# Reshaping a nanobody against limonene-1,2-epoxide hydrolase

One helical arginine stands out at this site on limonene-1,2-epoxide hydrolase from Acetobacteraceae: it meets the starting nanobody's CDR1 loop, CDR2 loop and framework at once. All structures and outcomes here are computed predictions, untested by experiment.

Target sequence: MSDAGETVRQFVASFEQRDADLLGTSFDDAIVFSNHGAPEVRGKENVVQVWKRVFETFAQVRFETIHQAVNGAIVLAEQIHHLALPGRESAPIPNMATYEVRNGRIVLWHDYSDGQSARAALNATKPLAASQS

Starting nanobody: QVQLVESGGGLVQPGGSLRLSCVASGFTSLFATTNWFRQAPGKEREFVAGVGLDRDSTYYADSVKGRFTVSRDDAKNTVYLQMNSLKPEDTGVYYCKRDGLFSLEDLWGQGTQVTVSS

In silico complex, binder last:
């Protein structure tokens, strides 16, 4: 098992804590992040700021790895992103991710998903009747 | 890359209706909200209405509640503002703004003029 693969597994597992500063400990200072269809976000502080906003938006965020392949510093992962808006059930959103890892830090991270079907999944969620307390 | 174009403005009598469209072109993030703002001459832009990430999340300024309805068609990358029971104080340039969750940059359209007068 390569160090790059383990770095990404630990990073992906940490999303459920919804702590953007924790995510930042995995980033190279000059990380480039993109979600396909959005402009690139460059630099650790900027990527952390983006993910603070994401965690403020979703009440639950869990990344489930389905398959992962590693070639040296490059990691490719098929994932399900389980996202829940406040007061609603979780929506499963298929995602492909690519990472480049250098010196135990993520230097590149690109997410790919079908925007229309992801939004449809969020739109199809039901309110959490038991969670209104 | 992503550009917003508003349309549907015009001159209308008080009590009338207009439907504005905001069309996004180019690749867009699945996680973005679109909000409508308006600006009368010499005033700051003010929030009017917006649509969140799911179809049940809509937001309205107090001055337009019950008269305006925001909606979206994700297949066309379009957000609509249905404006009913228009009043002279609704006059202004209407802008759409797209706020992407995965972007730190604001994206604004060029605006469309709405004039409510007899």
């Amino acid at each position: 098992m390569s160090d790059a693969g383990e770095t990404v597994r630990q990073f992906v597992a940490s999303f459920e804590q919804r702590d953007a500063d924790l995510l930042g400990t995995s980033f190279d200072d000059a990380i480039v992040f993109s979600n396909h269809g959005a402009p690139e976000v460059r630099g650790k502080e900027n990527v952390v700021q983006v993910w603070k906003r994401v965690f403020e938006t979703f009440a639950q965020v869990r990344f489930e790895t389905i398959h992962q392949a590693v070639n040296g510093a490059i990691v490719l992962a098929e994932q399900i992103h389980h996202l829940a808006l406040p007061g609603r059930e979780s929506a499963p959103i298929p995602n492909m991710a690519t990472y480049e890892v250098r010196n135990g830090r993520i230097v590149l991270w690109h997410d790919y998903s079908d925007g229309q079907s992801a939004r449809a999944a969020l739109n199809a969620t039901k309110p959490l009747a038991a969670s209104q307390s | 890359q992503v550009q917003l174009v508003e349309s549907g403005g015009g001159l209308v009598q008080p009590g009338g209706s207009l439907r504005l469209s905001c069309v996004a072109s180019g690749f867009t993030s699945l996680f973005a909200t679109t909000n409508w703002f308006r600006q009368a001459p010499g005033k700051e832009r003010e929030f009017v209405a917006g649509v969140g990430l799911d179809r049940d999340s809509t937001y309205y300024a107090d001055s337009v509640k019950g008269r305006f309805t925001v909606s979206r068609d994700d297949a066309k990358n379009t957000v609509y503002l249905q404006m009913n029971s228009l009043k002279p104080e609704d006059t202004g340039v209407y802008y759409c703004k797209r706020d992407g969750l995965f972007s730190l940059e604001d994206l604004w359209g060029q605006g469309t003029q709405v004039t409510v007068s007899s």

That arginine is target R119. Numbering runs sequentially along each chain and follows no antibody scheme. Each mutant is made from, and compared with, the baseline, meaning the best design so far.

## L to M at position 30, D to Q at position 56

In CDR1, L30 rests against target G115 and A118, and its backbone hydrogen-bonds to R119. In CDR2, D56 has no steady partner. Does this pair leave the target bound more firmly?

No, less firmly, the prediction says. The mutant has no reliable placement, so contacts cannot show which replacement is responsible.

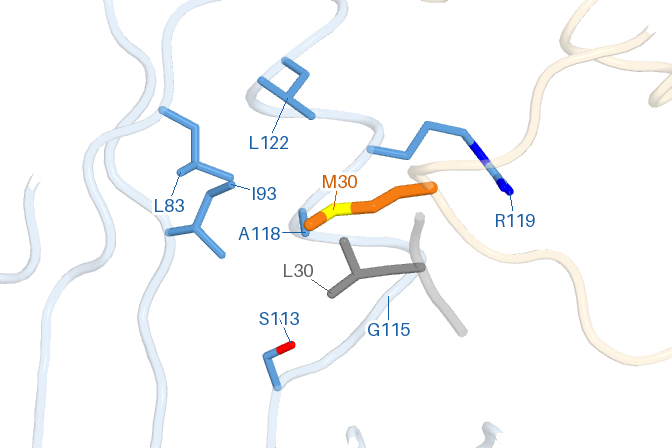
L to M at position 30, old side chain gray and new orange, with target residues including G115, A118 and R119 in blue. Throughout, dashed lines are the polar contacts of just the one model drawn; the text goes by what most predictions agree on, which may be fewer bonds.

## L to N at position 30, D to Q at position 56

Here polar asparagine takes the place of binder L30 beside target G115 and A118. Is it true that this pair leaves binding unaffected?

No, predicted binding drops, and the pose is uncertain. Losing leucine's packing may hurt, but both mutants so far share Q56, which could also be the cause.

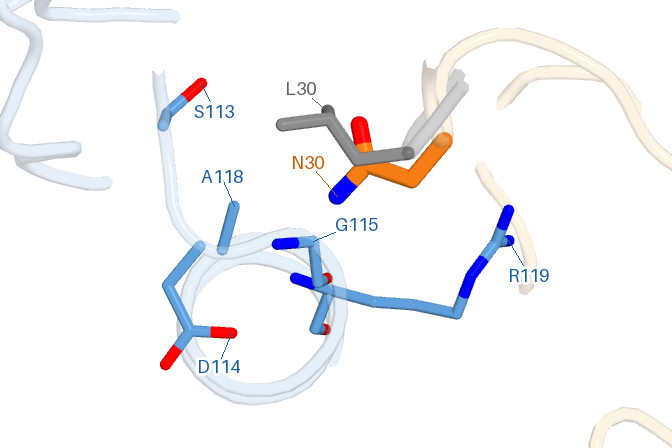
L to N at position 30, overlaid on the baseline's pose, near target G115, A118 and R119.

## L to K at position 53

L53 in CDR2 hydrogen-bonds to target R119 through its backbone. Is lysine an upgrade over the baseline?

No, it is a large predicted downgrade, with no dependable pose. A positive charge may be unwelcome so near the target's arginine.

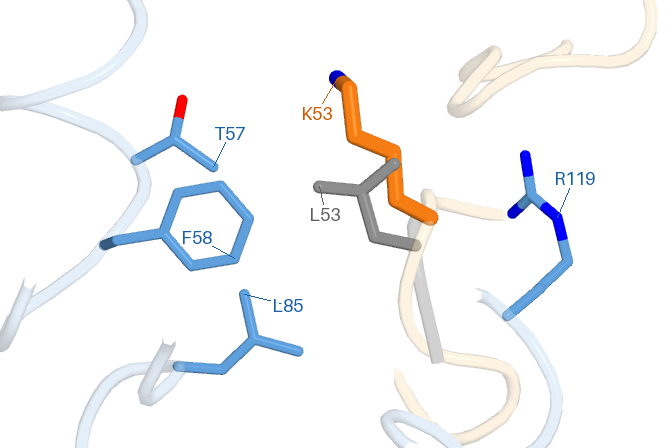
L to K at position 53, with target T57, F58, L85 and R119.

## D to N at position 56, G to D at position 100

Binder D56 makes no lasting contact, while the backbone of G100 in CDR3 bonds to target R53. Do these replacements strengthen or weaken the complex?

They do neither in the model, and the baseline stays. N56 remains unengaged, and D100 only grazes target A38 and R53, apparently gaining no useful charge pairing.

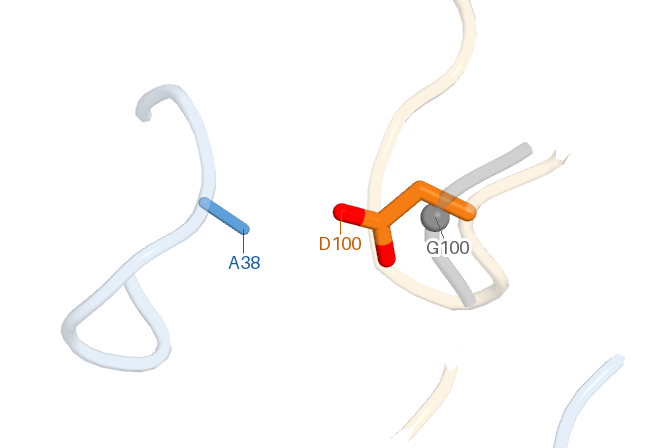
G to D at position 100, beside target A38.

## L to E at position 101

L101 in CDR3 lies against target R53, V54 and T57, with a backbone hydrogen bond to R53. Does glutamate hold the target more firmly?

No, the predicted hold is weaker, and no clear pose emerges. A carboxylate probably suits this partly nonpolar helix face poorly, despite the nearby arginine.

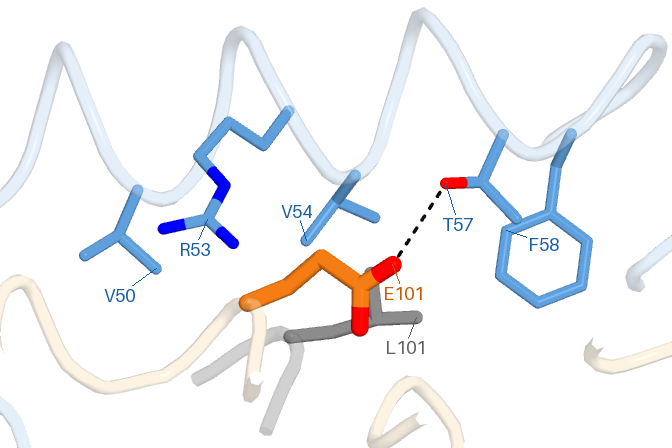
L to E at position 101, near target R53, V54 and T57.

## L to F at position 101

Phenylalanine offers the same target patch, R53, V54 and T57, a larger hydrophobic group than L101 does. Is binding unaffected?

No, computed binding drops. The placement is too uncertain to read, but the result suggests that leucine's shape matters along with its oiliness.

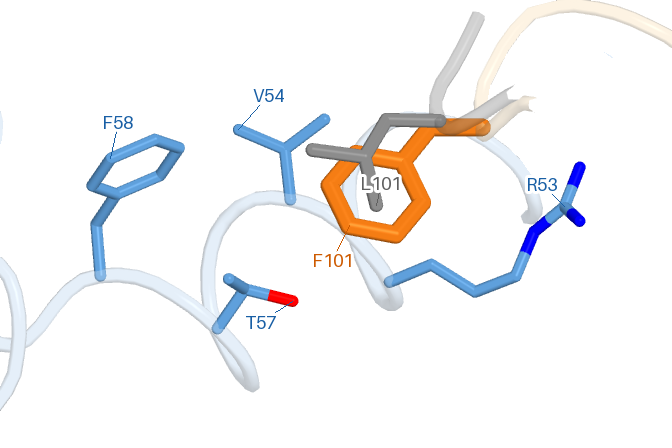
L to F at position 101, with target R53, V54, T57 and F58.

## T to V at position 28, L to M at position 53

T28 in CDR1 brushes target H36 and G37, and binder L53 has its backbone bond to target R119. Is this pair an upgrade?

No, it is a predicted sideways move and is not kept. V28 has no steady contact, and M53 only skims target T57, F58, R119 and N123. Binder F27 gains target H36 while binder S103 loses its packing against P39, perhaps an even trade.

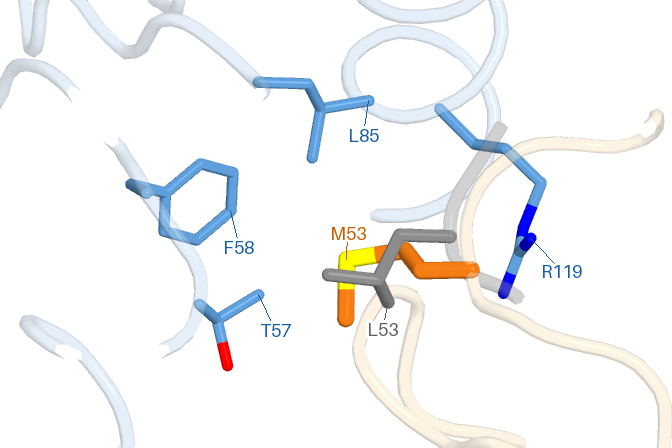
L to M at position 53, with target T57, F58, L85 and R119.

## F to Y at position 27, G to R at position 100

F27 in CDR1 leans on target G37, and binder G100 bonds to target R53. Does this pair strengthen or weaken the complex?

Neither, by prediction, so the baseline stands. Y27 covers target H36 and G37 and hydrogen-bonds to the S113 backbone. R100 keeps the backbone bond and meets target P39, which binder S103 gives up. Added contacts need not add up to a gain.

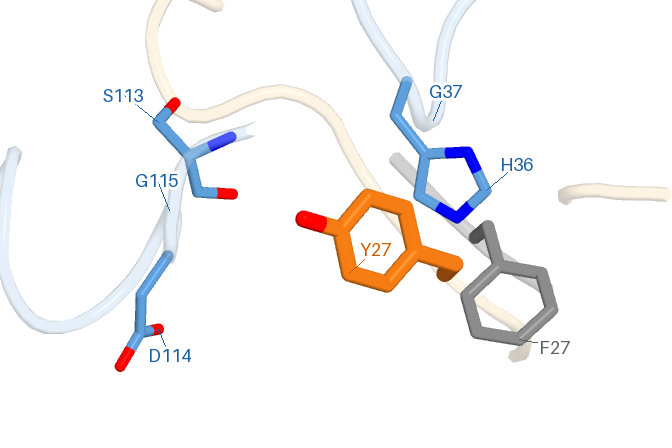
F to Y at position 27, near target H36, G37 and S113.

## L to Y at position 30

Binder L30 sits against target G115 and A118. Does tyrosine leave the target bound more firmly?

No, about as firmly in the model, and leucine stays. Y30 touches target G115 and Q116 and retains the backbone bond to R119, suggesting room for a ring here but little reward.

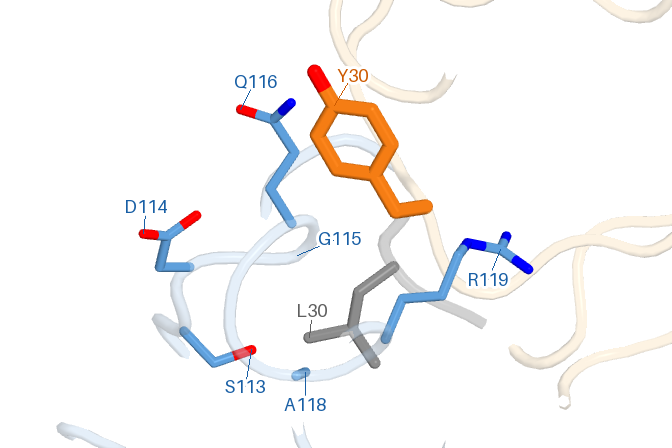
L to Y at position 30, near target G115, Q116 and R119.

## G to R at position 52, R to A at position 55

In CDR2, G52 hardly reaches target R119, while R55 lies against target N123 and bonds to it through the backbone. Is it true that this pair leaves binding unaffected?

No, predicted binding rises greatly, and this mutant becomes the baseline. A55 keeps the backbone bond, and R52 has no steady partner. In CDR1, F27 reaches target H36, while T28 and S29 hydrogen-bond to target G115 and N35, respectively. Binder F31 leaves target F58 and L83, and binder L101 stops packing against R53. The benefit may come indirectly from reseated loops, and neither replacement can take sole credit.

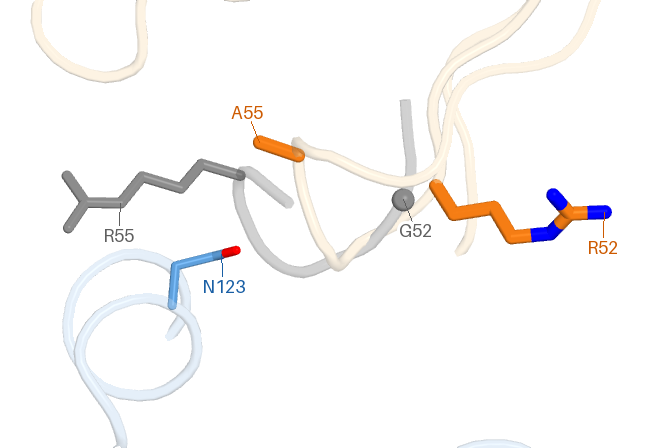
R to A at position 55 and G to R at position 52, with target N123.

## G to Y at position 100

Binder G100 offers target R53 only its backbone. Is tyrosine an upgrade over the baseline?

Yes, it is a predicted upgrade and is carried forward. Y100 keeps that bond and lies against target A38 and P39, plausibly because aromatic rings stack well on proline. Binder T28 and S29 now bond to the target's G37 backbone, with T28 releasing G115. Binder L30 trades target A118 and L122 for Q116.

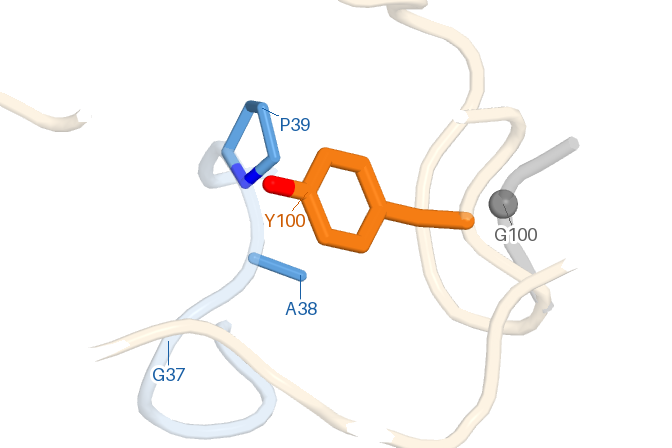
G to Y at position 100, with target G37, A38 and P39.

## L to D at position 101, L to I at position 104

Binder L101 now rests on target V54, T57 and F58, and its CDR3 neighbor L104 on target N46, Q49 and V50. Does this pair strengthen or weaken the complex?

It greatly weakens the modelled complex, leaving no trustworthy pose. Aspartate is the likelier culprit, given glutamate's earlier result, although isoleucine's different branching may contribute.

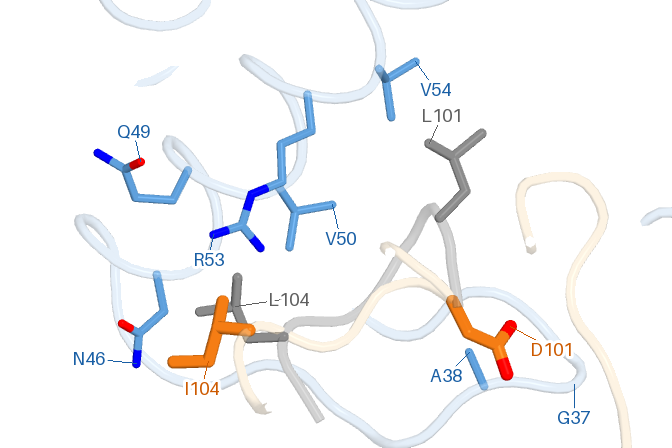
L to D at position 101 and L to I at position 104, near target N46, Q49, V50 and V54.

## D to N at position 54

D54 in CDR2 makes glancing contact with target L85, R119 and N123. Does asparagine hold the target more firmly?

No, the predicted hold is about equal, and the replacement is dropped. N54 settles against target L85, and the lost negative charge seems dispensable.

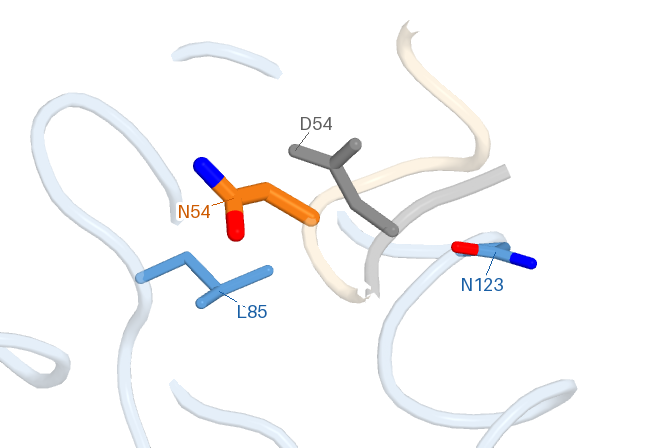
D to N at position 54, with target L85 and N123.

## L to A at position 53, Y to R at position 100

Binder L53 bonds to target R119, and binder Y100 covers target A38 and P39. Would this pair leave binding unaffected?

No, predicted binding drops steeply. A53 loses steady contact, and R100 retains target P39 and R53 but not A38. Binder T28 and S29 lose their hydrogen bonds to target G37 and N35, though binder N77 gains one to R119. Either replacement could be unsettling CDR1.

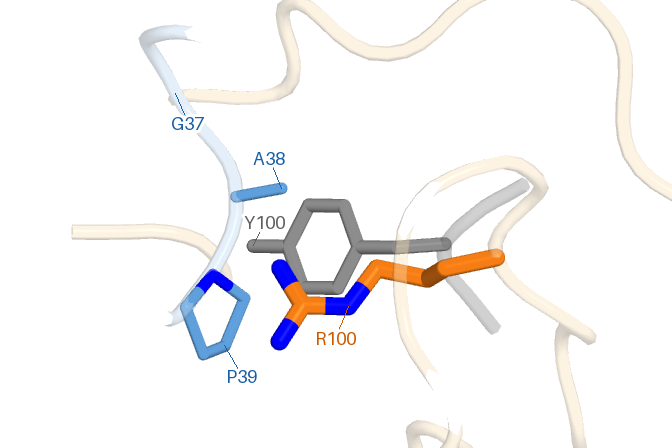
Y to R at position 100, with target G37, A38 and P39.

## F to W at position 31, D to S at position 54

F31 in CDR1 now packs only against target A118, and binder D54 grazes target L85, R119 and N123. Is this pair an upgrade?

Yes, the prediction improves, making this the baseline. W31 nestles among target L83, I93, A118 and L122 and hydrogen-bonds to S113, while S54 bonds to target N123. Tryptophan probably fills the hydrophobic pocket better while supplying a ring NH, but its share cannot be separated from serine's.

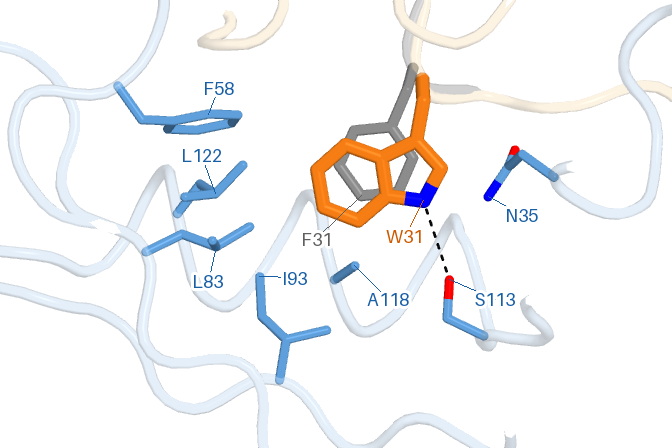
F to W at position 31, near target L83, I93, S113, A118 and L122.

## R to L at position 52

Binder R52 scarcely touches target R119. Does leucine strengthen or weaken the complex?

It weakens the predicted complex sharply. L52 has no steady contact, binder L30 loses its bond to target R119, and binder S54 and A55 lose theirs to target N123. Arginine's direct contacts do not explain this; it may support the shape of the loops.

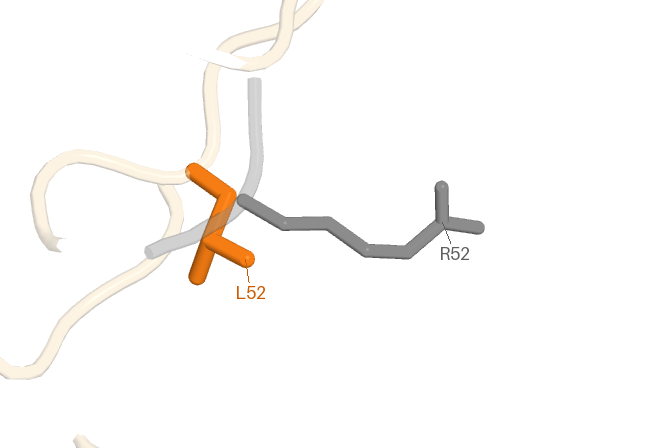
R to L at position 52, with no target residue close enough to draw.

## T to V at position 28, Y to R at position 100

Binder T28 hydrogen-bonds to the target's G37 backbone, and binder Y100 lies over target A38 and P39. Does this pair leave the target bound more firmly?

No, far less firmly in the model. V28, lacking a hydroxyl, merely brushes G37, and R100 keeps target P39 and R53 but loses A38. Binder S29 parts from target N35 and A38, and binder W31 from L122, although binder L30 gains packing against R119. Both mutants that remove Y100 fare badly, which implicates the ring without isolating it.

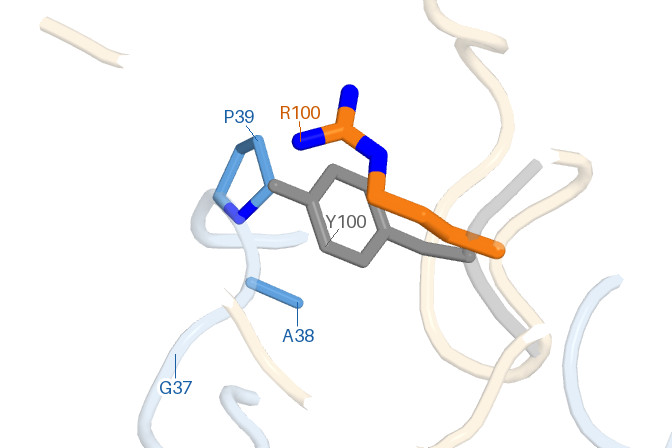
Y to R at position 100, beside target G37, A38 and P39.

## The best design

The best design carries F to W at position 31, G to R at position 52, D to S at position 54, R to A at position 55 and G to Y at position 100. Its predicted binding is far better than the starting nanobody's, and its interface is modelled with confidence.

Final sequence: QVQLVESGGGLVQPGGSLRLSCVASGFTSLWATTNWFRQAPGKEREFVAGVRLSADSTYYADSVKGRFTVSRDDAKNTVYLQMNSLKPEDTGVYYCKRDYLFSLEDLWGQGTQVTVSS

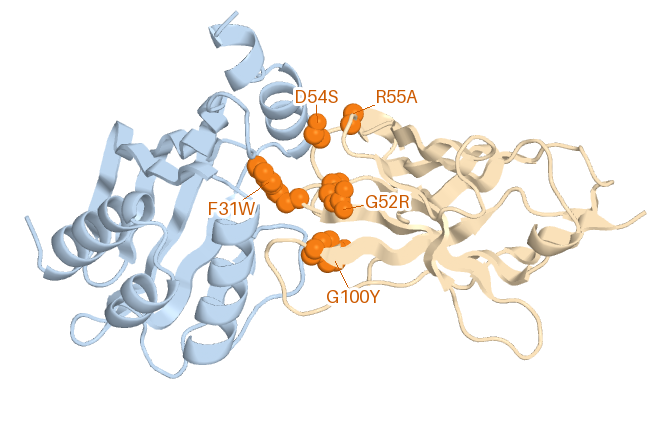
The whole final complex, target pale blue and binder pale orange, with side chains that differ from the start as orange spheres.

## What this target wants from a binder

In CDR3, the predictions favor an aromatic Y100 against target A38 and P39, followed by hydrophobic side chains. Binder L101 covers target V54, T57 and F58, and binder L104 meets target N46, Q49 and V50. Binder F102, never varied, sits among target F33, N35, W51 and V54.

In CDR1, they favor small polar T28 and S29 for hydrogen bonds around target N35 and G37, leucine or tyrosine at position 30, and a bulky W31 in the pocket by target L83 and I93.

In CDR2, they favor keeping R52 despite its lack of steady contact, a sizeable nonpolar residue at position 53, and small S54 and A55 beside target N123. Target R119 is held by the backbones of binder L30 and L53 and a salt bridge from framework D74.

The predictions argue against acids or phenylalanine at binder position 101, lysine at 53 and leucine at 52. Less certainly, because these come only in pairs, they also discourage methionine or asparagine at 30, glutamine at 56, alanine at 53 and trading Y100 for arginine.